# Designing a minibinder against a Chromatiaceae hemerythrin

The target, hemerythrin from Chromatiaceae: MPESIAETLAADHRRCDRLLALVETRTGRNDWALVASDASALEQAMEKHLRFEEESLFPPLEQAMPMAKGPTGVMRMEHAQIRQLLGDLIAATEARDTDDCLGLLETLHLVIQQHNAKEEAILYPMADAALGPQAPALLAHLAGQ

The starting binder, 63 residues long: MYSEAAEKLLEKKLDYLFEQVTDLPEAVKEKLKKSVEDFLEEADDSSEEALEIVIDFLGGFFD

Folding the sequences together gives this model.
């Protein structure tokens, strides 16, 4: 019954992936009112996910497994990159700049896909291994939002 | 498809990681190993890129 860190956060990755795909589709159709609201929803979903990792997942993982500081450092750098791209996307949607939006969405797709692959293949299984008994309490914080 | 050299590099990095994190239960080590294997098997014609991503990321454990 209790889901693992990997299962829970991979599902959250799928939620964010679906929001990204929606923004991509509506940008291609120039549905700007919908694009603006969908891009905001994507940014909010991503921020919730990234903050959970930075505030609730990475610190206890690093404490339990000091070697994880290398990989989590990489993830934090990629989080900053993703936030910058999301901010640029929001600005491009406000400007109704189709070409800029599509380029940013293509970049976001690649960056997020590679980022998620590292977490799902390596980091999340390591976190389940290192944090097993703590996982339910940690995951309740994400779900409680 | 990934090269024989890249596959051997992955095996070396996994072995080294498990040597450095010796207090993990064996069942947990097996779970991590399977997760990496499943990731690589799910990669199709882009397997070499996926392997490079995993290898580069594993390097972070040693820095």
């Amino acid at each position: 019954m209790p889901e693992s860190i990997a299962e829970t956060l991979a599902a959250d990755h799928r939620r964010c992936d679906r929001l990204l795909a929606l923004v991509e589709t509506r940008t291609g159709r120039n549905d700007w009112a919908l694009v603006a609201s969908d891009a905001s929803a994507l940014e909010q979903a991503m921020e919730k996910h990234l903050r959970f990792e930075e505030e609730s997942l990475f610190p206890p993982l690093e404490q339990a497994m000091p070697m994880a500081k290398g990989p989590t450092g990489v993830m934090r750098m990629e989080h900053a990159q993703i936030r910058q791209l999301l901010g640029d996307l929001i600005a491009a949607t406000e400007a109704r700049d189709t070409d800029d939006c599509l380029g940013l969405l293509e970049t976001l797709h690649l960056v997020i896909q590679q980022h998620n692959a590292k977490e799902e293949a390596i980091l999340y299984p390591m976190a389940d291994a290192a944090l097993g008994p703590q996982a339910p309490a940690l995951l309740a914080h994400l779900a409680g939002q | 498809m990934y090269s024989e050299a890249a596959e051997k590099l992955l095996e070396k990095k996994l072995d080294y990681l498990f040597e450095q994190v010796t207090d993990l239960p064996e069942a947990v080590k097996e779970k991590l190993k399977k997760s990496v294997e499943d990731f690589l098997e799910e990669a199709d014609d882009s397997s070499e890129e996926a392997l490079e991503i995993v290898i580069d990321f594993l390097g972070g454990f040693f820095d």

The site consists of two helical stretches of the target, M67 to M75 and Q113 to A129, plus the loop residue M65. The binder meets it with helices 2 and 3 and the loop before helix 2. All structures and binding effects here are computed, not measured.

Each design is built on the reference, meaning the best binder so far, and compared with it. Substitutions are always in the binder, and residues numbered above 63 always belong to the target.

## The loop and the two contact helices

The binder with D to G at position 23 and V to I at position 54 should bind more avidly than the starting sequence. I54 keeps valine's contact with target I122 while offering a little more hydrocarbon. G23 grazes target M67, and binder L24 and P25 pick up M67 and M65, respectively. Either substitution could be responsible, and both carry into the new reference.

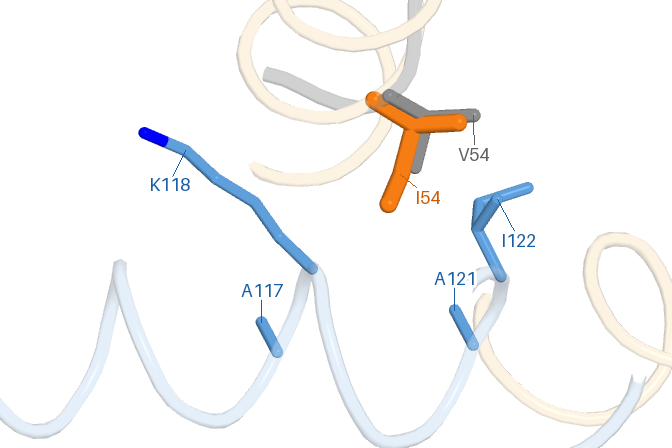
V to I at position 54 near target K118, A121 and I122, with the old side chain gray, the new one orange and the target blue. Throughout, dashed lines are the polar contacts of just the one model drawn; the description keeps to bonds found in a majority of the models.

With G to D at position 23, S to F at 35 and G to P at 60, the predicted grip is far worse, and no reliable complex emerges. Phenylalanine cannot make the hydrogen bond from binder S35 to the target's A121 backbone, and proline may distort helix 3.

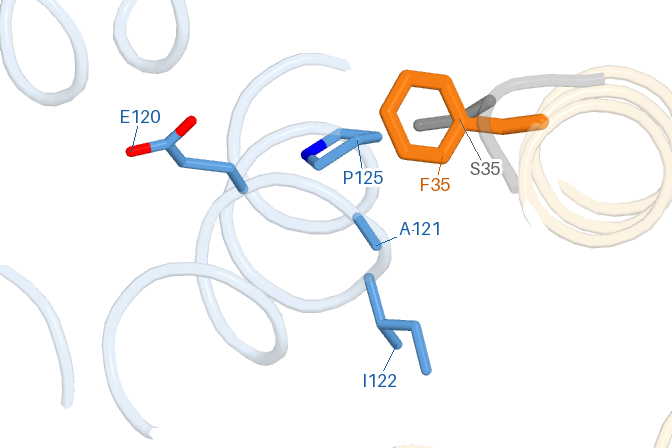
S to F at position 35, beside target A121 and P125.

F to L at position 39 with F to M at 61 likely gives a far looser binder, with no trustworthy pose. The original rings cover target A117 and A121 (F39) and M67, P71, I122 and M126 (F61). Both replacements are hydrophobic, so size or shape probably matters at one or both positions.

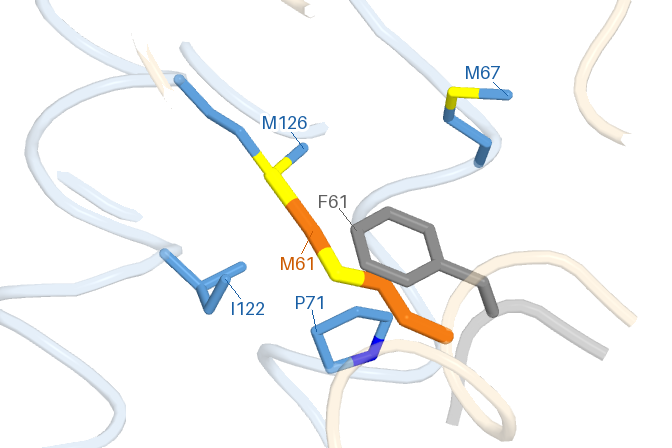
F to M at position 61, among target M67, P71, I122 and M126.

## Helix 3 and its neighbors

If you change V to W at position 28 and I to Q at 53, predicted binding goes down. W28 trades target M65 for M126, while the more polar Q53 keeps Q114 but loses K118. The loop's newly gained contacts also disappear.

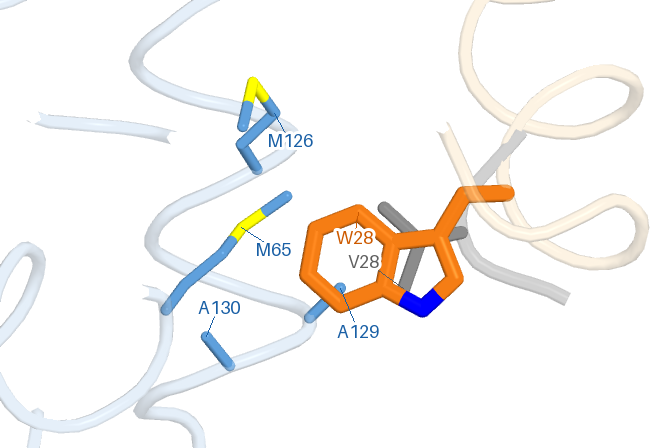
V to W at position 28, with target M65, M126 and A129.

S to N at position 35 with F to H at 57 is a predicted loss for binding. N35 lacks serine's backbone hydrogen bond and only brushes target A121 and P125. F57 lies against P71, V74, M75, K118 and I122, whereas the smaller, polar histidine retains just K118. Binder F61 takes over some of that surface, apparently without making up the difference.

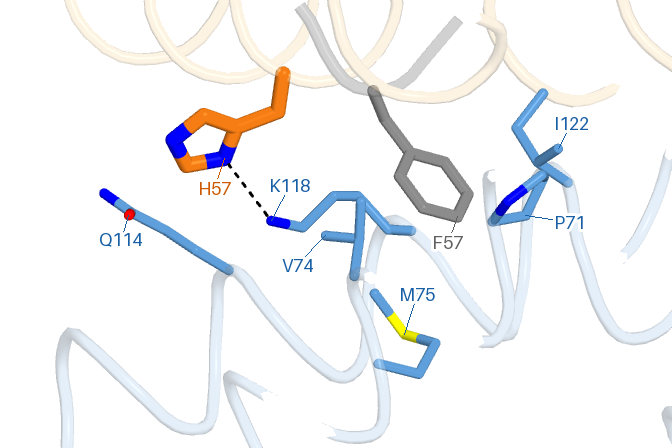
F to H at position 57, among target P71, V74, M75, K118 and I122.

The binder with S to D at position 35 and I to F at 53 should bind far less avidly. There is no dependable pose to inspect, but aspartate cannot donate a hydrogen bond as serine can, and a ring may crowd target Q114 and K118.

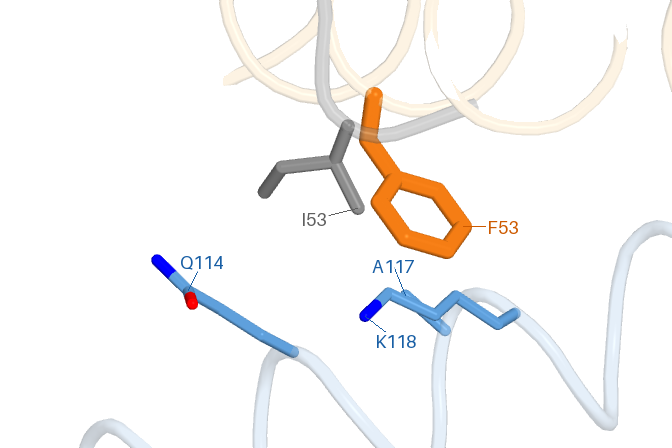
I to F at position 53, laid onto the reference pose near target Q114 and K118.

With L to A at position 24, I to K at 53 and F to Y at 57, the modelled grip is much worse and the placement uncertain. Plausibly, alanine gives up target M65 and M67, lysine repels K118, or tyrosine's hydroxyl sits poorly in a nonpolar spot.

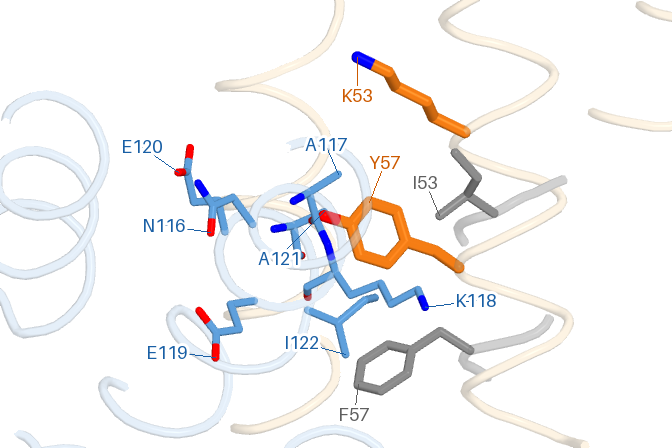
F to Y at position 57 and I to K at 53, overlaid on the reference pose near target K118 and I122.

P to F at position 25, I to W at 54 and F to L at 61 likely make a much looser binder, without a credible complex. The loop loses the proline touching target M65. Tryptophan may be too big beside I122, and leucine too small for F61's place.

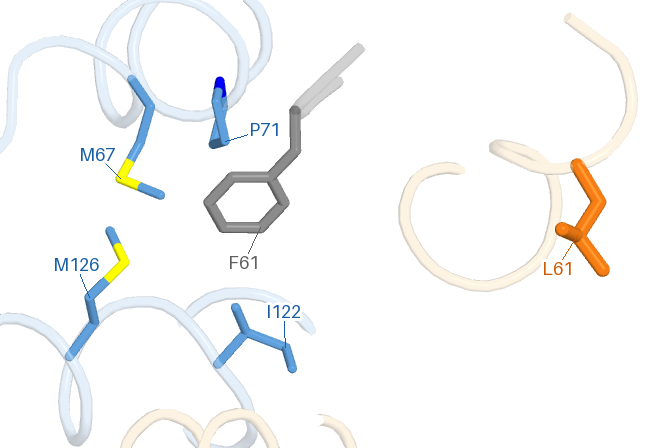
F to L at position 61, superposed on the reference pose with target M67, P71, I122 and M126.

## Helix 2 and the central patch

If you change F to K at position 39 alone, computed binding drops. Lysine forms a salt bridge with target E120, but loses A117 and approaches the like-charged target R14. Binder L24, P25 and V28 also lose methionine contacts. The new ion pair seems not to cover these costs.

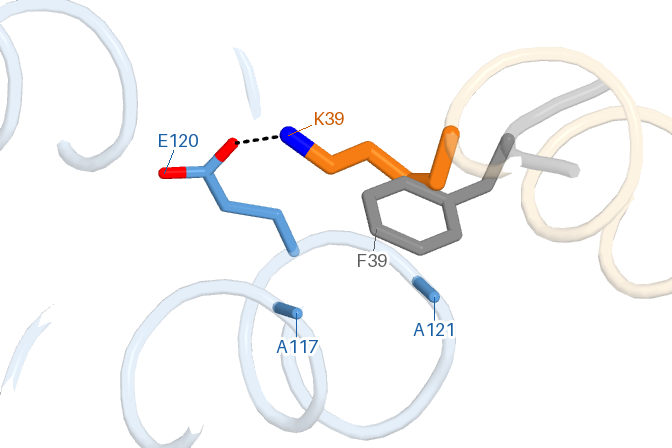
F to K at position 39, beside target A117, E120 and A121.

V to I at position 28, L to Y at 32 and F to V at 57 together are a large predicted loss, leaving the pose unresolved. Valine probably cannot span F57's surface, and tyrosine may not fit where L32 meets target I122, P125 and M126.

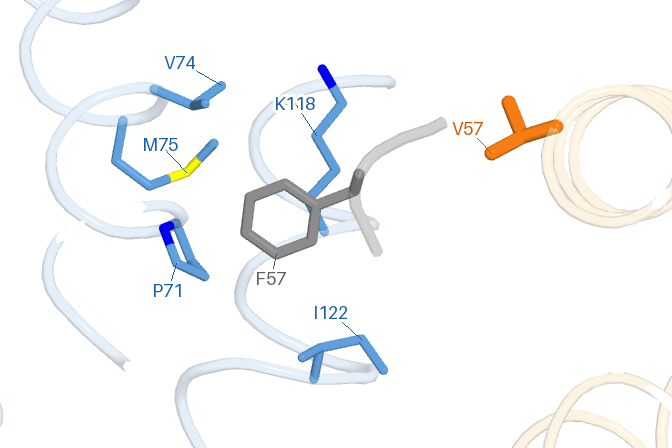
F to V at position 57, placed on the reference pose among target P71, V74, M75, K118 and I122.

The binder with only L to R at position 32 should bind far less avidly, and finds no convincing pose. Leucine's target partners, I122, P125 and M126, are all nonpolar, so the likely cost is burying a long, charged side chain with nothing to pair with.

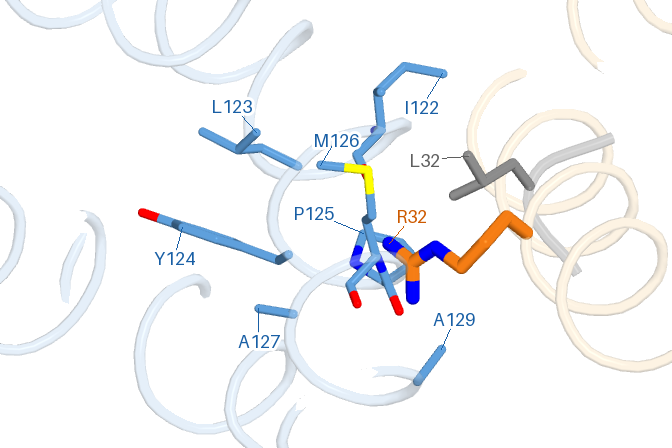
L to R at position 32, overlaid on the reference pose near target I122, P125 and M126.

With P to Y at position 25 and F to Y at 61, the predicted grip is again far worse, with no reliable docking. Tyrosine keeps F61's ring but adds a hydroxyl among nonpolar target residues. Losing the loop proline beside target M65 could also be responsible.

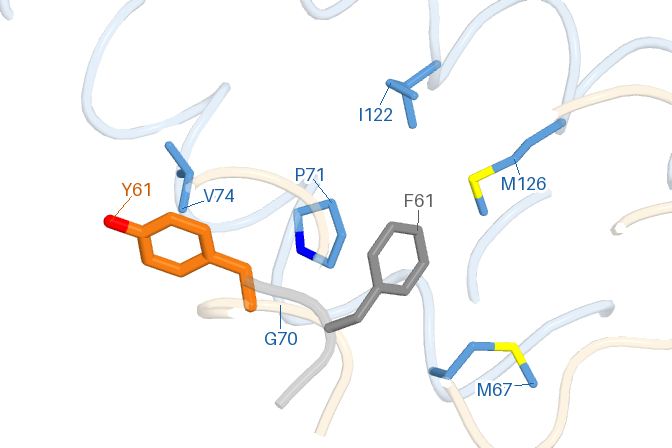
F to Y at position 61, among target M67, P71, I122 and M126.

## The rim of the site

F to I at position 57 with G to Y at 60 likely leaves the binder on par with the reference. I57 holds target K118 and I122 but releases P71, V74 and M75. Y60 covers P71 and V74, reaching further than glycine can, and binder D56 gains a salt bridge with K118. This looks like compensation, and neither substitution is kept.

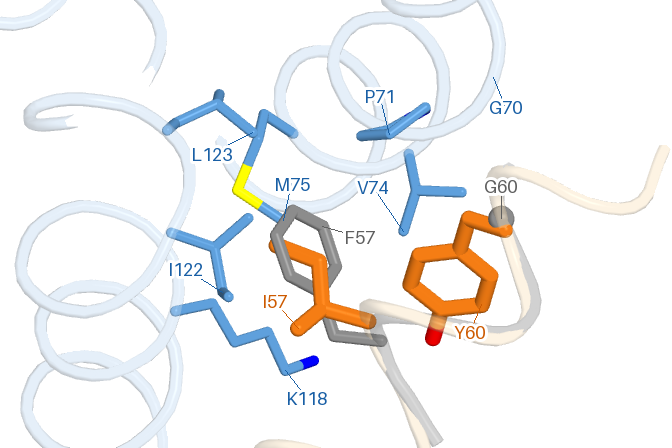
F to I at position 57 and G to Y at 60, with target P71, V74, K118 and I122.

If you change K to I at position 31, predicted binding goes up, and this design becomes the reference. The contacts don't explain it: isoleucine touches target P125 and A129 more lightly than lysine does, and binder V28 loses A129. Removing a charge beside nonpolar surface may help.

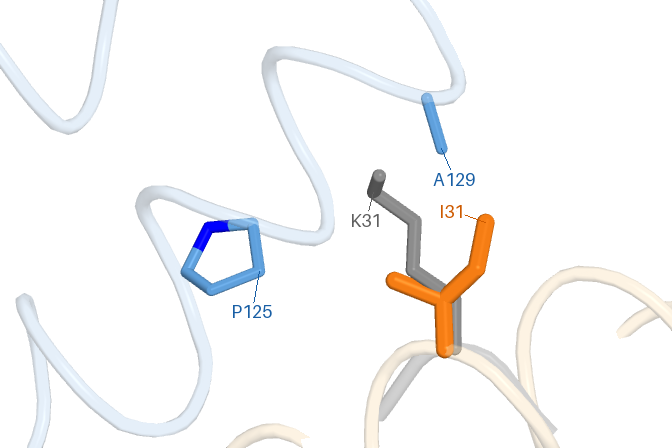
K to I at position 31, next to target P125 and A129.

L to D at position 32 with E to V at 49 is a heavy predicted loss, with no well-defined complex. Binder E49 has no lasting target contact, so suspicion falls on aspartate, which, like arginine, brings charge to the patch around target I122 and M126.

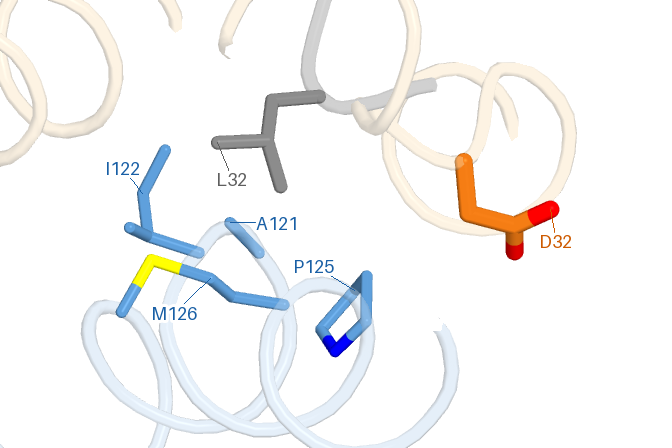
L to D at position 32, laid onto the reference pose near target I122, P125 and M126.

The binder with T to K at position 22, F to K at 39 and G to H at 60 should bind more avidly, and all three carry forward. H60 rests on target P71 and V74, and K22 skims M67, which binder V21 picks up as L24 lets go. This time K39 bridges to E120 while retaining A117 and A121. Since that substitution alone is predicted to weaken the earlier reference, its companions or the changed background may account for the gain.

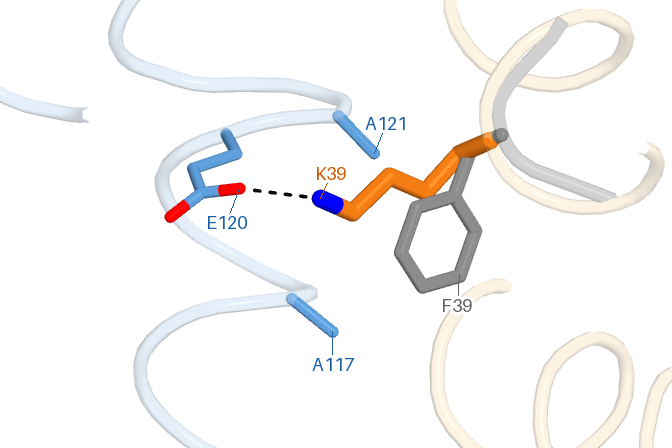
F to K at position 39, shown with target A117, E120 and A121.

With E to I at position 37, S to R at 46 and S to A at 47, the modelled grip is better, and all three are kept. R46 just reaches target Q113, while positions 37 and 47 make no steady contact before or after, so the contacts explain little.

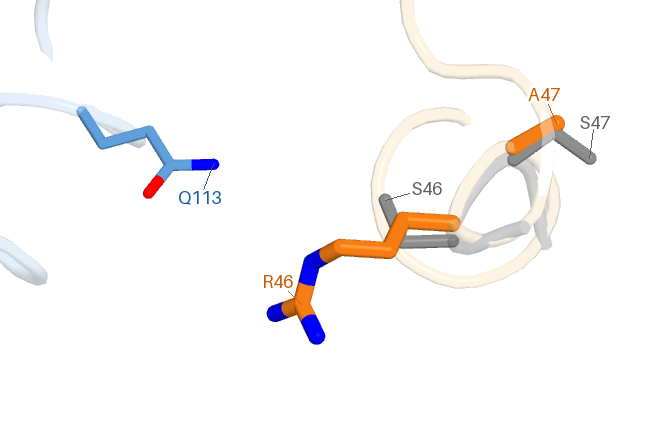
S to R at position 46 and S to A at 47, with target Q113.

## What the site asks of a binder

That last design is the best overall, with a confidently modelled interface and far better predicted binding than the start: MYSEAAEKLLEKKLDYLFEQVKGLPEAVKEILKKSVIDKLEEADDRAEEALEIIIDFLGHFFD

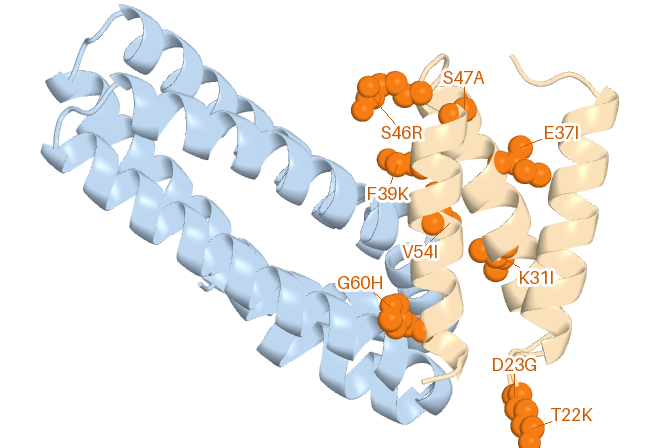
The whole final complex, with the target pale blue, the binder pale orange and side chains that differ from the start as orange spheres.

The predictions favor a hydrophobic core around target I122, built from binder L32, I54, F57, L58 and F61. They favor a small hydrogen-bond donor, serine, at 35 for the target's A121 backbone, and isoleucine at 53 against Q114 and K118. At the rim, binder V21, P25 and V28 cover target M65 and M67, a ring at 60 can cover P71 and V74, and isoleucine beats lysine at 31. Lysine at 39 can pair with target E120, but appears in a predicted gain only alongside other changes.

Avoid charge at 32, where the evidence is clearest. More tentatively, since these substitutions come in groups, avoid replacing S35, I53 or F61, or shrinking F57 without covering the target surface it leaves open.